Computed edits to a two-helix minibinder against an acyl carrier protein

The target was an acyl carrier protein from Actinomadura, one of the small helical proteins that carry growing acyl chains on a cofactor arm. The site posed a mixed problem. Its helices offered a greasy, shallow strip made of Leu44, Ala48, Val50, Val51 and Ala52, with Ile21 close by. Around that strip lay acids, namely Glu23, Asp42 and Glu54, and polar side chains, Gln45, Thr47 and Gln55. A binder therefore had to cover hydrophobic surface while coping with negative charge at its edges. No laboratory measurements stand behind this account: the structures and the outcomes alike were computed.

Target sequence: MQEHTRQRPTSEALRAMVAEIMEIDVGEVTPEASFPTDLGMDSLQKTAVVVAMEQRFGVTLAPEQAAEARSVDDLLRLVGGEV

The starting binder was a minibinder of 94 residues, whose contacts came from two helices. The model could not place it reliably on the target, so its contacts could not be read. It served as the first incumbent.

Starting binder sequence: SRRDLDRLAAILDELKDELEDLILALLKFRREVKARIREFERARARGKGGRRADRRIRRLEEILDIIDYVMEIVAEYKYAVADAEEELEREARQ

Folding the sequences together gives this model.
């Protein structure tokens, strides 16, 4: 059984994950903060966020969908997570 | 067999965990390299290092390019593992 029943990510869980990867305070990672412009996230950091999200929460994102996401809110919308 | 498919899926799950760990380790190493570049840049701004500092900064930037390249390969492997797991899940359901 590949897929376990994993908790859908919450806004708080994704914010904590992004803050961990970016090594910034979670208060800086508001749900609407822009990854490239507000947080200064580059493509490698974005790759790490996507990989961690897929592994930790058991989701799969198409590369185009992942590339279009620009905030925690965008990621939540892609996976149907709780705000 | 079903038992074989279950063993392969477990191996792929473990590999996915290892790929995430590698990604995080590469980001940590990348940050350390960038911090060292900033150290040389600060020394140069104070009038120290000159041409030697420029060469060291270029070498460290080459290391950053290698890290970026390895990250791309690891991401490709992540997608390949995900595809293989999907195939195993489909076979296990048959």
């Amino acid at each position: 059984m590949q897929e376990h029943t994993r908790q859908r990510p919450t806004s708080e869980a994704l914010r904590a994950m992004v803050a961990e990867i970016m090594e910034i305070d979670v208060g800086e990672v508001t749900p609407e903060a822009s990854f490239p412009t507000d947080l200064g996230m580059d493509s490698l950091q974005k790759t790490a966020v996507v990989v961690a999200m897929e592994q930790r929460f058991g989701v799969t994102l198409a590369p185009e969908q992942a590339a279009e996401a620009r905030s925690v809110d965008d990621l939540l919308r892609l996976v149907g997570g709780e705000v | 067999s079903r038992r074989d498919l279950d063993r392969l899926a477990a191996i792929l799950d473990e590999l996915k965990d290892e790929l995430e760990d590698l990604i995080l380790a590469l980001l940590k190493f990348r940050r350390e390299v960038k911090a060292r570049i900033r150290e040389f840049e600060r020394a140069r701004a104070r009038g120290k290092g000159g041409r030697r500092a420029d060469r060291r900064i270029r070498r460290l930037e080459e290391i950053l390019d290698i890290i970026d390249y390895v990250m791309e390969i690891v991401a490709e492997y992540k997608y390949a593992v995900a595809d293989a797991e999907e195939e195993l899940e489909r076979e296990a359901r048959q």

The first variant carried one edit, arginine 31 to tyrosine, in the binder's first helix. The predicted change in binding was a decrease, and the incumbent stayed. Neither version had a dependable pose, so no contact explained the result. The edit did trade a positive charge for a neutral ring, which may have been a loss beside an acidic target.

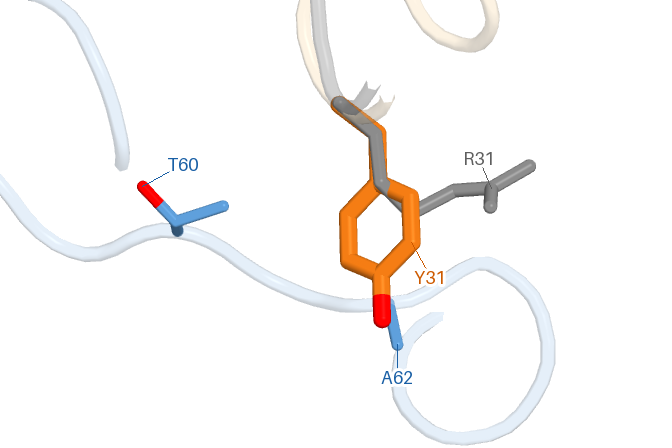
Arginine 31 to tyrosine, with the old side chain in gray, the new one in orange and target residues Thr60 and Ala62 in blue, the old binder being laid onto the new pose. In every panel, a dashed line is a polar contact in that particular model; some don't hold up in repeat predictions, and the text doesn't count them.

Alanine 75 to leucine was an edit in the second helix. Against the target, this variant was predicted to perform worse than the incumbent, which was kept. Again there was no trustworthy pose before or after. Leucine is much bulkier than alanine, and the added size may not have been accommodated.

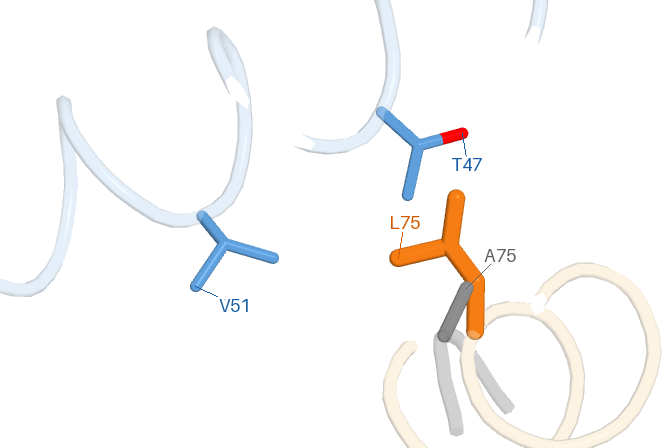
Alanine 75 to leucine, shown with target residues Thr47 and Val51.

Two edits then came together: leucine 24 to histidine in the first helix and lysine 78 to glutamate in the second. Swapping them in was predicted to leave a weaker binder, and the incumbent stayed. With no reliable pose, the loss could not be divided between them. One edit replaced a greasy side chain with a more polar one, and the other reversed a charge; either might have hurt.

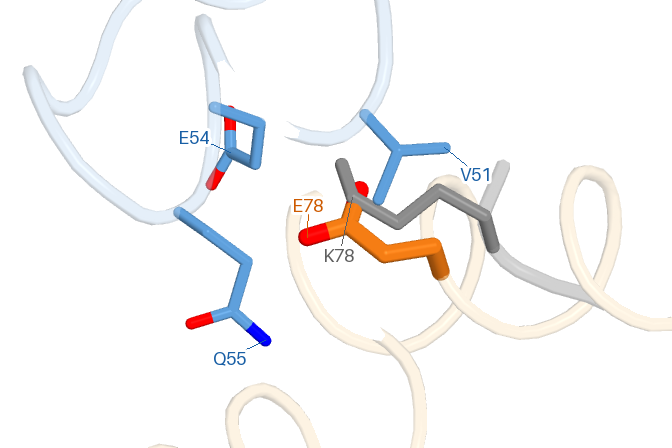
Lysine 78 to glutamate, shown with target residues Val51, Glu54 and Gln55.

Another pair sat in the first helix: isoleucine 23 to glycine and leucine 27 to tyrosine. The predicted change in binding was a decrease, so the incumbent was unchanged. The contacts were unreadable here too. Glycine removes a whole hydrophobic side chain and tends to loosen a helix, a likely cost, but the tyrosine was never separated from it.

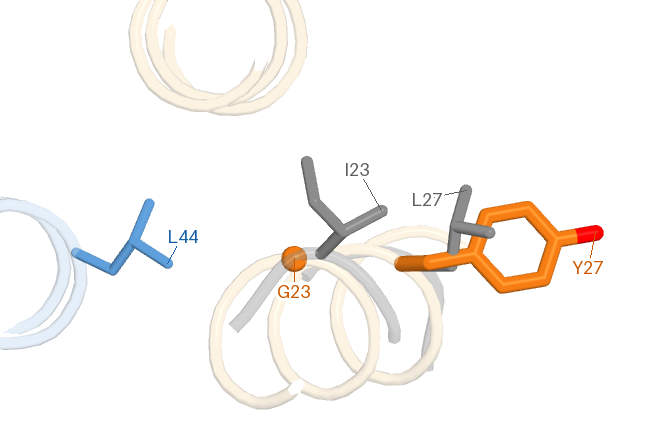
Isoleucine 23 to glycine and leucine 27 to tyrosine, shown with target residue Leu44, the old binder being laid onto the new pose.

The next variant joined glutamate 32 to lysine, in the first helix, with aspartate 68 to serine, in the second. Against the target it was predicted to perform better than the incumbent, and both edits were carried forward. In the new model Ser68 lay against target Leu44, while Lys32 held no lasting contact. Together the edits removed two negative charges, which plausibly suited a target rich in acids, though neither could be credited alone.

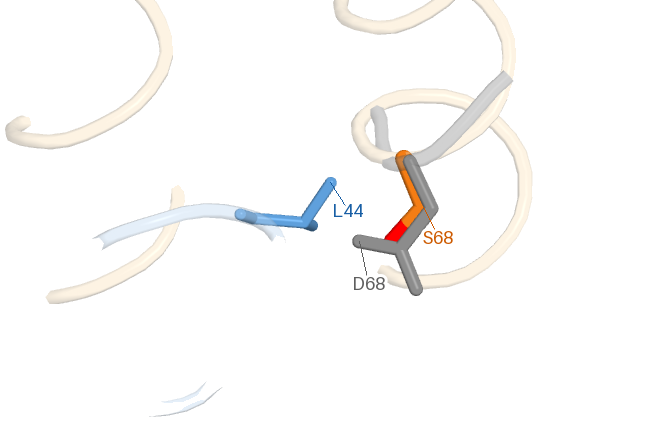
Aspartate 68 to serine, shown with target residue Leu44.

Tyrosine 79 to glutamate was a single edit in the second helix. Swapping it in was predicted to leave a weaker binder, and the incumbent held. Tyr79 had made only light contact with target Val50 and Glu54, and the variant had no dependable pose. A negative charge would be poorly matched to a valine and another acid, which probably explains the loss.

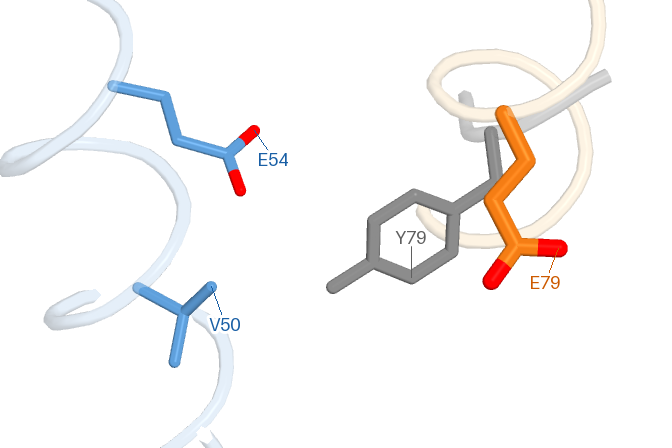
Tyrosine 79 to glutamate, shown with target residues Val50 and Glu54.

Arginine 31 to valine was combined with tyrosine 79 to methionine, one edit on each helix. The predicted change in binding was a large decrease, and neither edit was kept. In the incumbent, the Arg31 side chain hydrogen-bonded to the backbone of target Ile21, and it both rested against target Glu23 and formed a salt bridge with it. Valine cannot make that salt bridge, a likely part of the cost. Tyr79 had again offered only light contact with Val50 and Glu54. The variant's own pose was unreliable, and the two effects could not be separated.

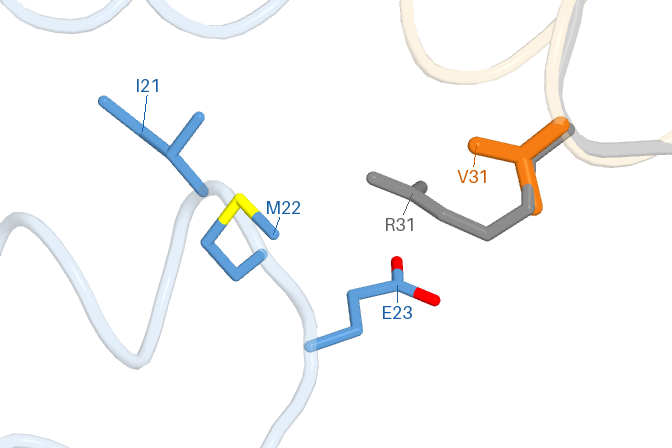
Arginine 31 to valine, shown with target residues Ile21, Met22 and Glu23, the variant being laid onto the earlier design's pose.

Arginine 31 to alanine tested that position by itself. Against the target, the variant was predicted to perform worse than the incumbent, which remained in place. The same arginine contacts with target Ile21 and Glu23 were at stake, and the alanine version gave no reliable pose. Alanine has neither the charge nor the reach of arginine, so losing the Glu23 salt bridge was probably costly in this setting.

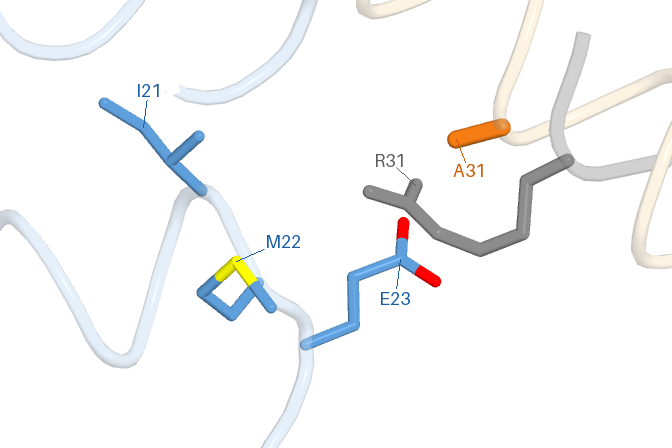
Arginine 31 to alanine, shown with target residues Ile21, Met22 and Glu23.

Lysine 78 to tyrosine was an edit in the second helix. Swapping it in was predicted to leave an equally good binder, and the incumbent was retained. Lys78 had lain against target Val51 and Gln55 and paired with Glu54; Tyr78 kept only the Val51 contact. The pose also shifted. The binder's Lys16 took up a salt bridge with Glu54, Ile23 reached Thr47 and Tyr79 settled on Val50, while Lys34 lost its salt bridge with Asp42. These gains and losses may roughly have cancelled.

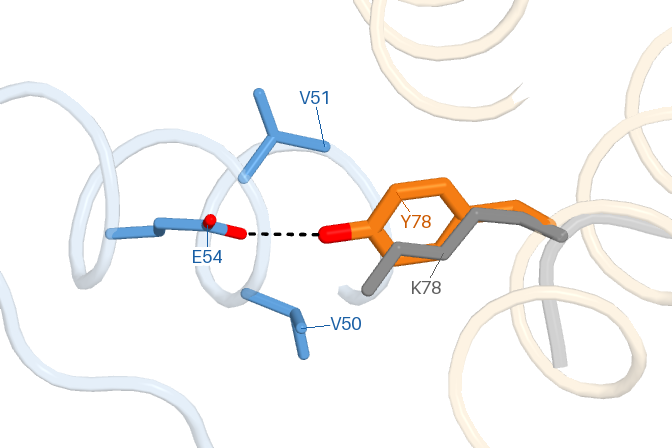
Lysine 78 to tyrosine, shown with target residues Val50, Val51 and Glu54, the old binder being laid onto the new pose.

Leucine 27 to asparagine was an edit in the first helix. The predicted change in binding was an increase, and the variant became the incumbent. Leu27 had rested on target Gln45; Asn27 rested on Ala48 instead, and the binder's Leu24 gained contact with Ala52. The two side chains are similar in size, so polarity was the main difference. The extra Leu24 contact may have helped, but the contacts explained the gain only in part.

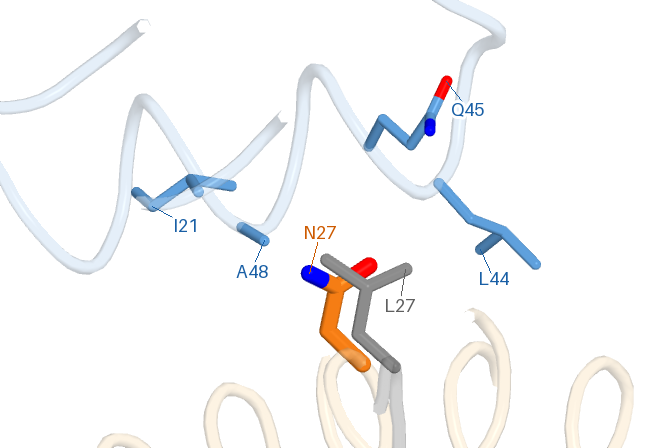
Leucine 27 to asparagine, shown with target residues Ile21, Leu44, Gln45 and Ala48.

Lysine 78 to glutamate was now tried alone. Against the target, this variant was predicted to perform far worse than the incumbent, and it was dropped. Lys78 had formed a salt bridge with target Glu54; Glu78 put a second negative charge near that same acid. Repulsion was the likely reason. Lys16 picked up a salt bridge with Glu54, but this evidently did not make up the loss, and Leu24 lost its contact with Ala52.

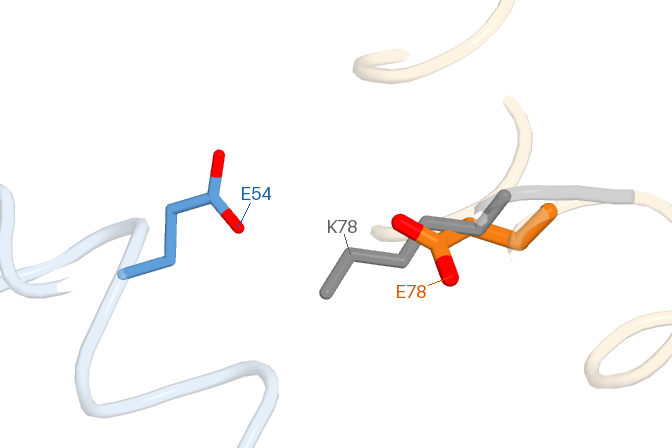
Lysine 78 to glutamate, shown with target residue Glu54.

Aspartate 83 to phenylalanine changed a residue farther along the second helix. Swapping it in was predicted to leave an equally good binder, and the incumbent stayed. Neither side chain held a lasting contact with the target, which fits the absence of an effect.

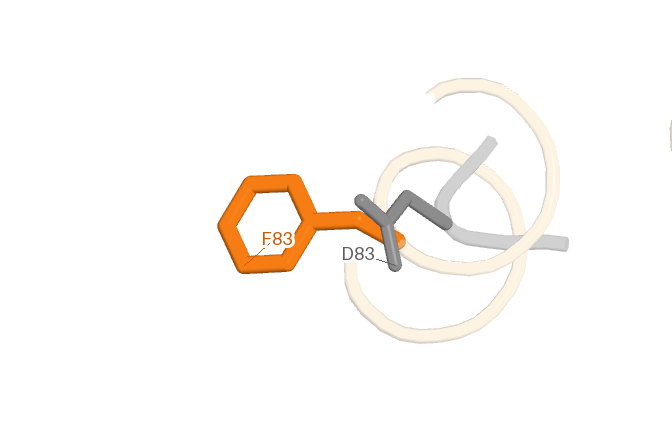
Aspartate 83 to phenylalanine, with no target residue close enough to be drawn.

Arginine 30 to alanine, in the first helix, was paired with lysine 78 to glutamate, in the second. The predicted change in binding was a large decrease, and the incumbent was kept. Arg30 had formed a salt bridge with target Asp42 and lain against Leu44, while Lys78 had paired with Glu54. The variant had no dependable pose. Because the lysine 78 edit alone had already brought a large predicted loss, the share owed to Arg30 stayed unknown.

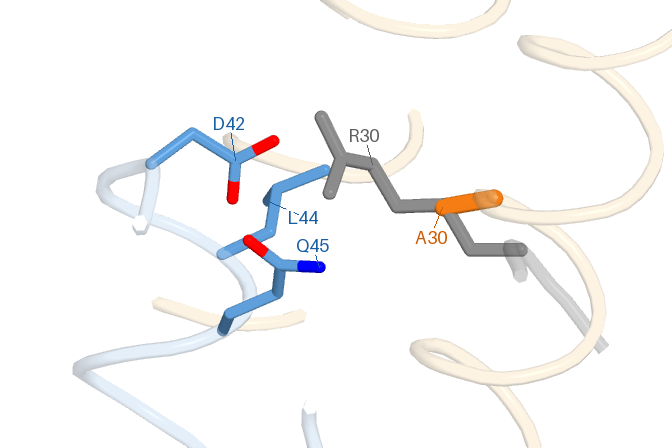
Arginine 30 to alanine, shown with target residues Asp42, Leu44 and Gln45.

Glutamate 20 to isoleucine was an edit in the first helix. Against the target, the variant was predicted to perform better than the incumbent, and it took over that role. Glu20 had rested on target Val51 but sat near Glu54, an acid beside an acid. Ile20 kept the Val51 contact and added Gln55. Removing the like charge while offering a greasy side chain to valine probably accounted for the gain.

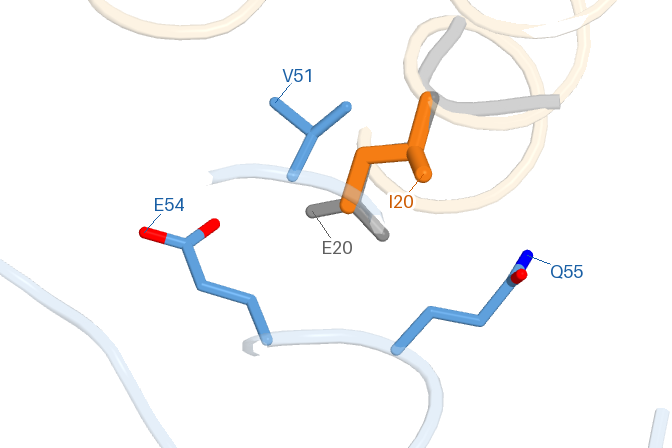
Glutamate 20 to isoleucine, shown with target residues Val51, Glu54 and Gln55.

Three edits were then combined: lysine 16 to arginine in the first helix, with tyrosine 79 to tryptophan and aspartate 83 to phenylalanine in the second. Swapping them in was predicted to leave an equally good binder, so none was carried forward. Lys16 had made slight contact with target Thr60; Arg16 made similarly slight contact with Glu54, Val59 and Thr60. Tyr79 had rested on Pro63, whereas Trp79 spread over Val50, Leu61, Ala62, Pro63 and Ala66. Residue 83 again touched nothing steadily. The contacts did not explain why that broader coverage brought no predicted gain.

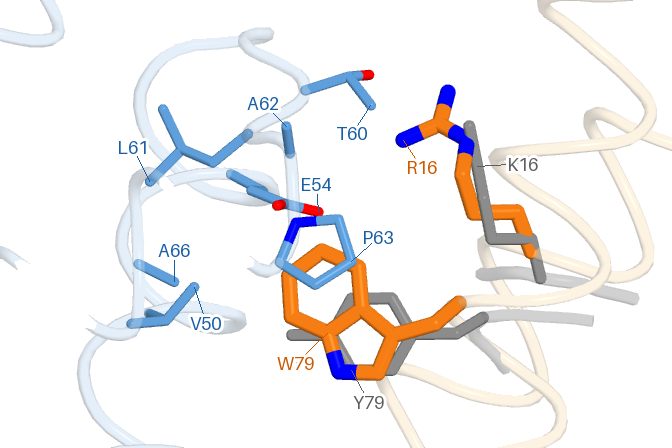
Tyrosine 79 to tryptophan and lysine 16 to arginine, shown with target residues Val50, Glu54, Thr60, Leu61, Ala62, Pro63 and Ala66.

Arginine 31 to alanine, tyrosine 79 to tryptophan and glutamate 86 to glutamine formed another triple, the first edit in helix one and the others in helix two. The predicted change in binding was an increase, and all three edits entered the incumbent. Arg31 had kept its salt bridge with target Glu23, but no longer its hydrogen bond to Ile21; Ala31 still touched Glu23. Trp79 moved from Pro63 to Thr47 and Val50, and residue 86 had no lasting contact in either form. Elsewhere, Lys16 paired with Glu54, Ile20 reached Glu54, and the Asn27 side chain hydrogen-bonded to the backbone of Ile21. These new contacts may have outweighed the lost salt bridge, but no single edit could be credited.

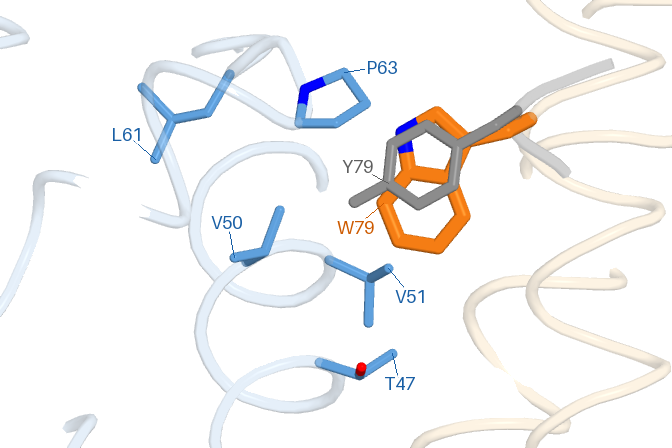
Tyrosine 79 to tryptophan, shown with target residues Thr47, Val50, Val51, Leu61 and Pro63.

That variant was the overall best, predicted to bind far better than the starting design, and its pose was one the model placed with confidence.

Final binder sequence: SRRDLDRLAAILDELKDELIDLILALNKFRAKVKARIREFERARARGKGGRRADRRIRRLEEILDIISYVMEIVAEYKWAVADAEQELEREARQ

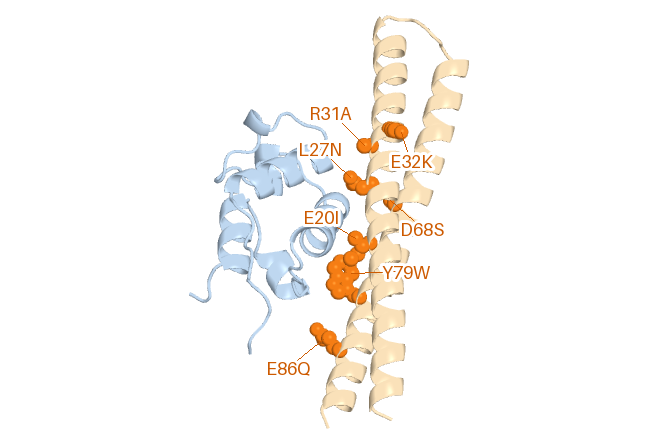
The whole final complex, with the target in pale blue, the binder in pale orange and the side chains that differ from the start as orange spheres.

The predictions favored a binder that met this target's greasy strip with hydrophobic side chains and its acids with positive ones. In the final model, Ile20, Ile23 and Leu24 covered target Val51, with Leu24 also reaching Ala48 and Ala52. Position 20 had the clearest support, since isoleucine there beat glutamate in a single edit. Positions 23 and 24 were changed only in company, so their importance rested mainly on their contacts. At position 79 an aromatic side chain looked suitable: glutamate alone was predicted to be worse, while tryptophan appeared in one neutral and one improved combination.

Lys16 and Lys78 both paired with target Glu54, and Arg30 and Lys34 with Asp42. The firmest warning concerned position 78, where glutamate alone brought a large predicted loss but neutral tyrosine did not. A negative charge facing Glu54 was thus the thing to avoid, more than the absence of a lysine. Position 27 favored polar asparagine over leucine. Position 31 depended on its setting: alanine was predicted to cost binding by itself, yet was accepted later alongside other edits. Position 83, away from the interface, offered little to gain.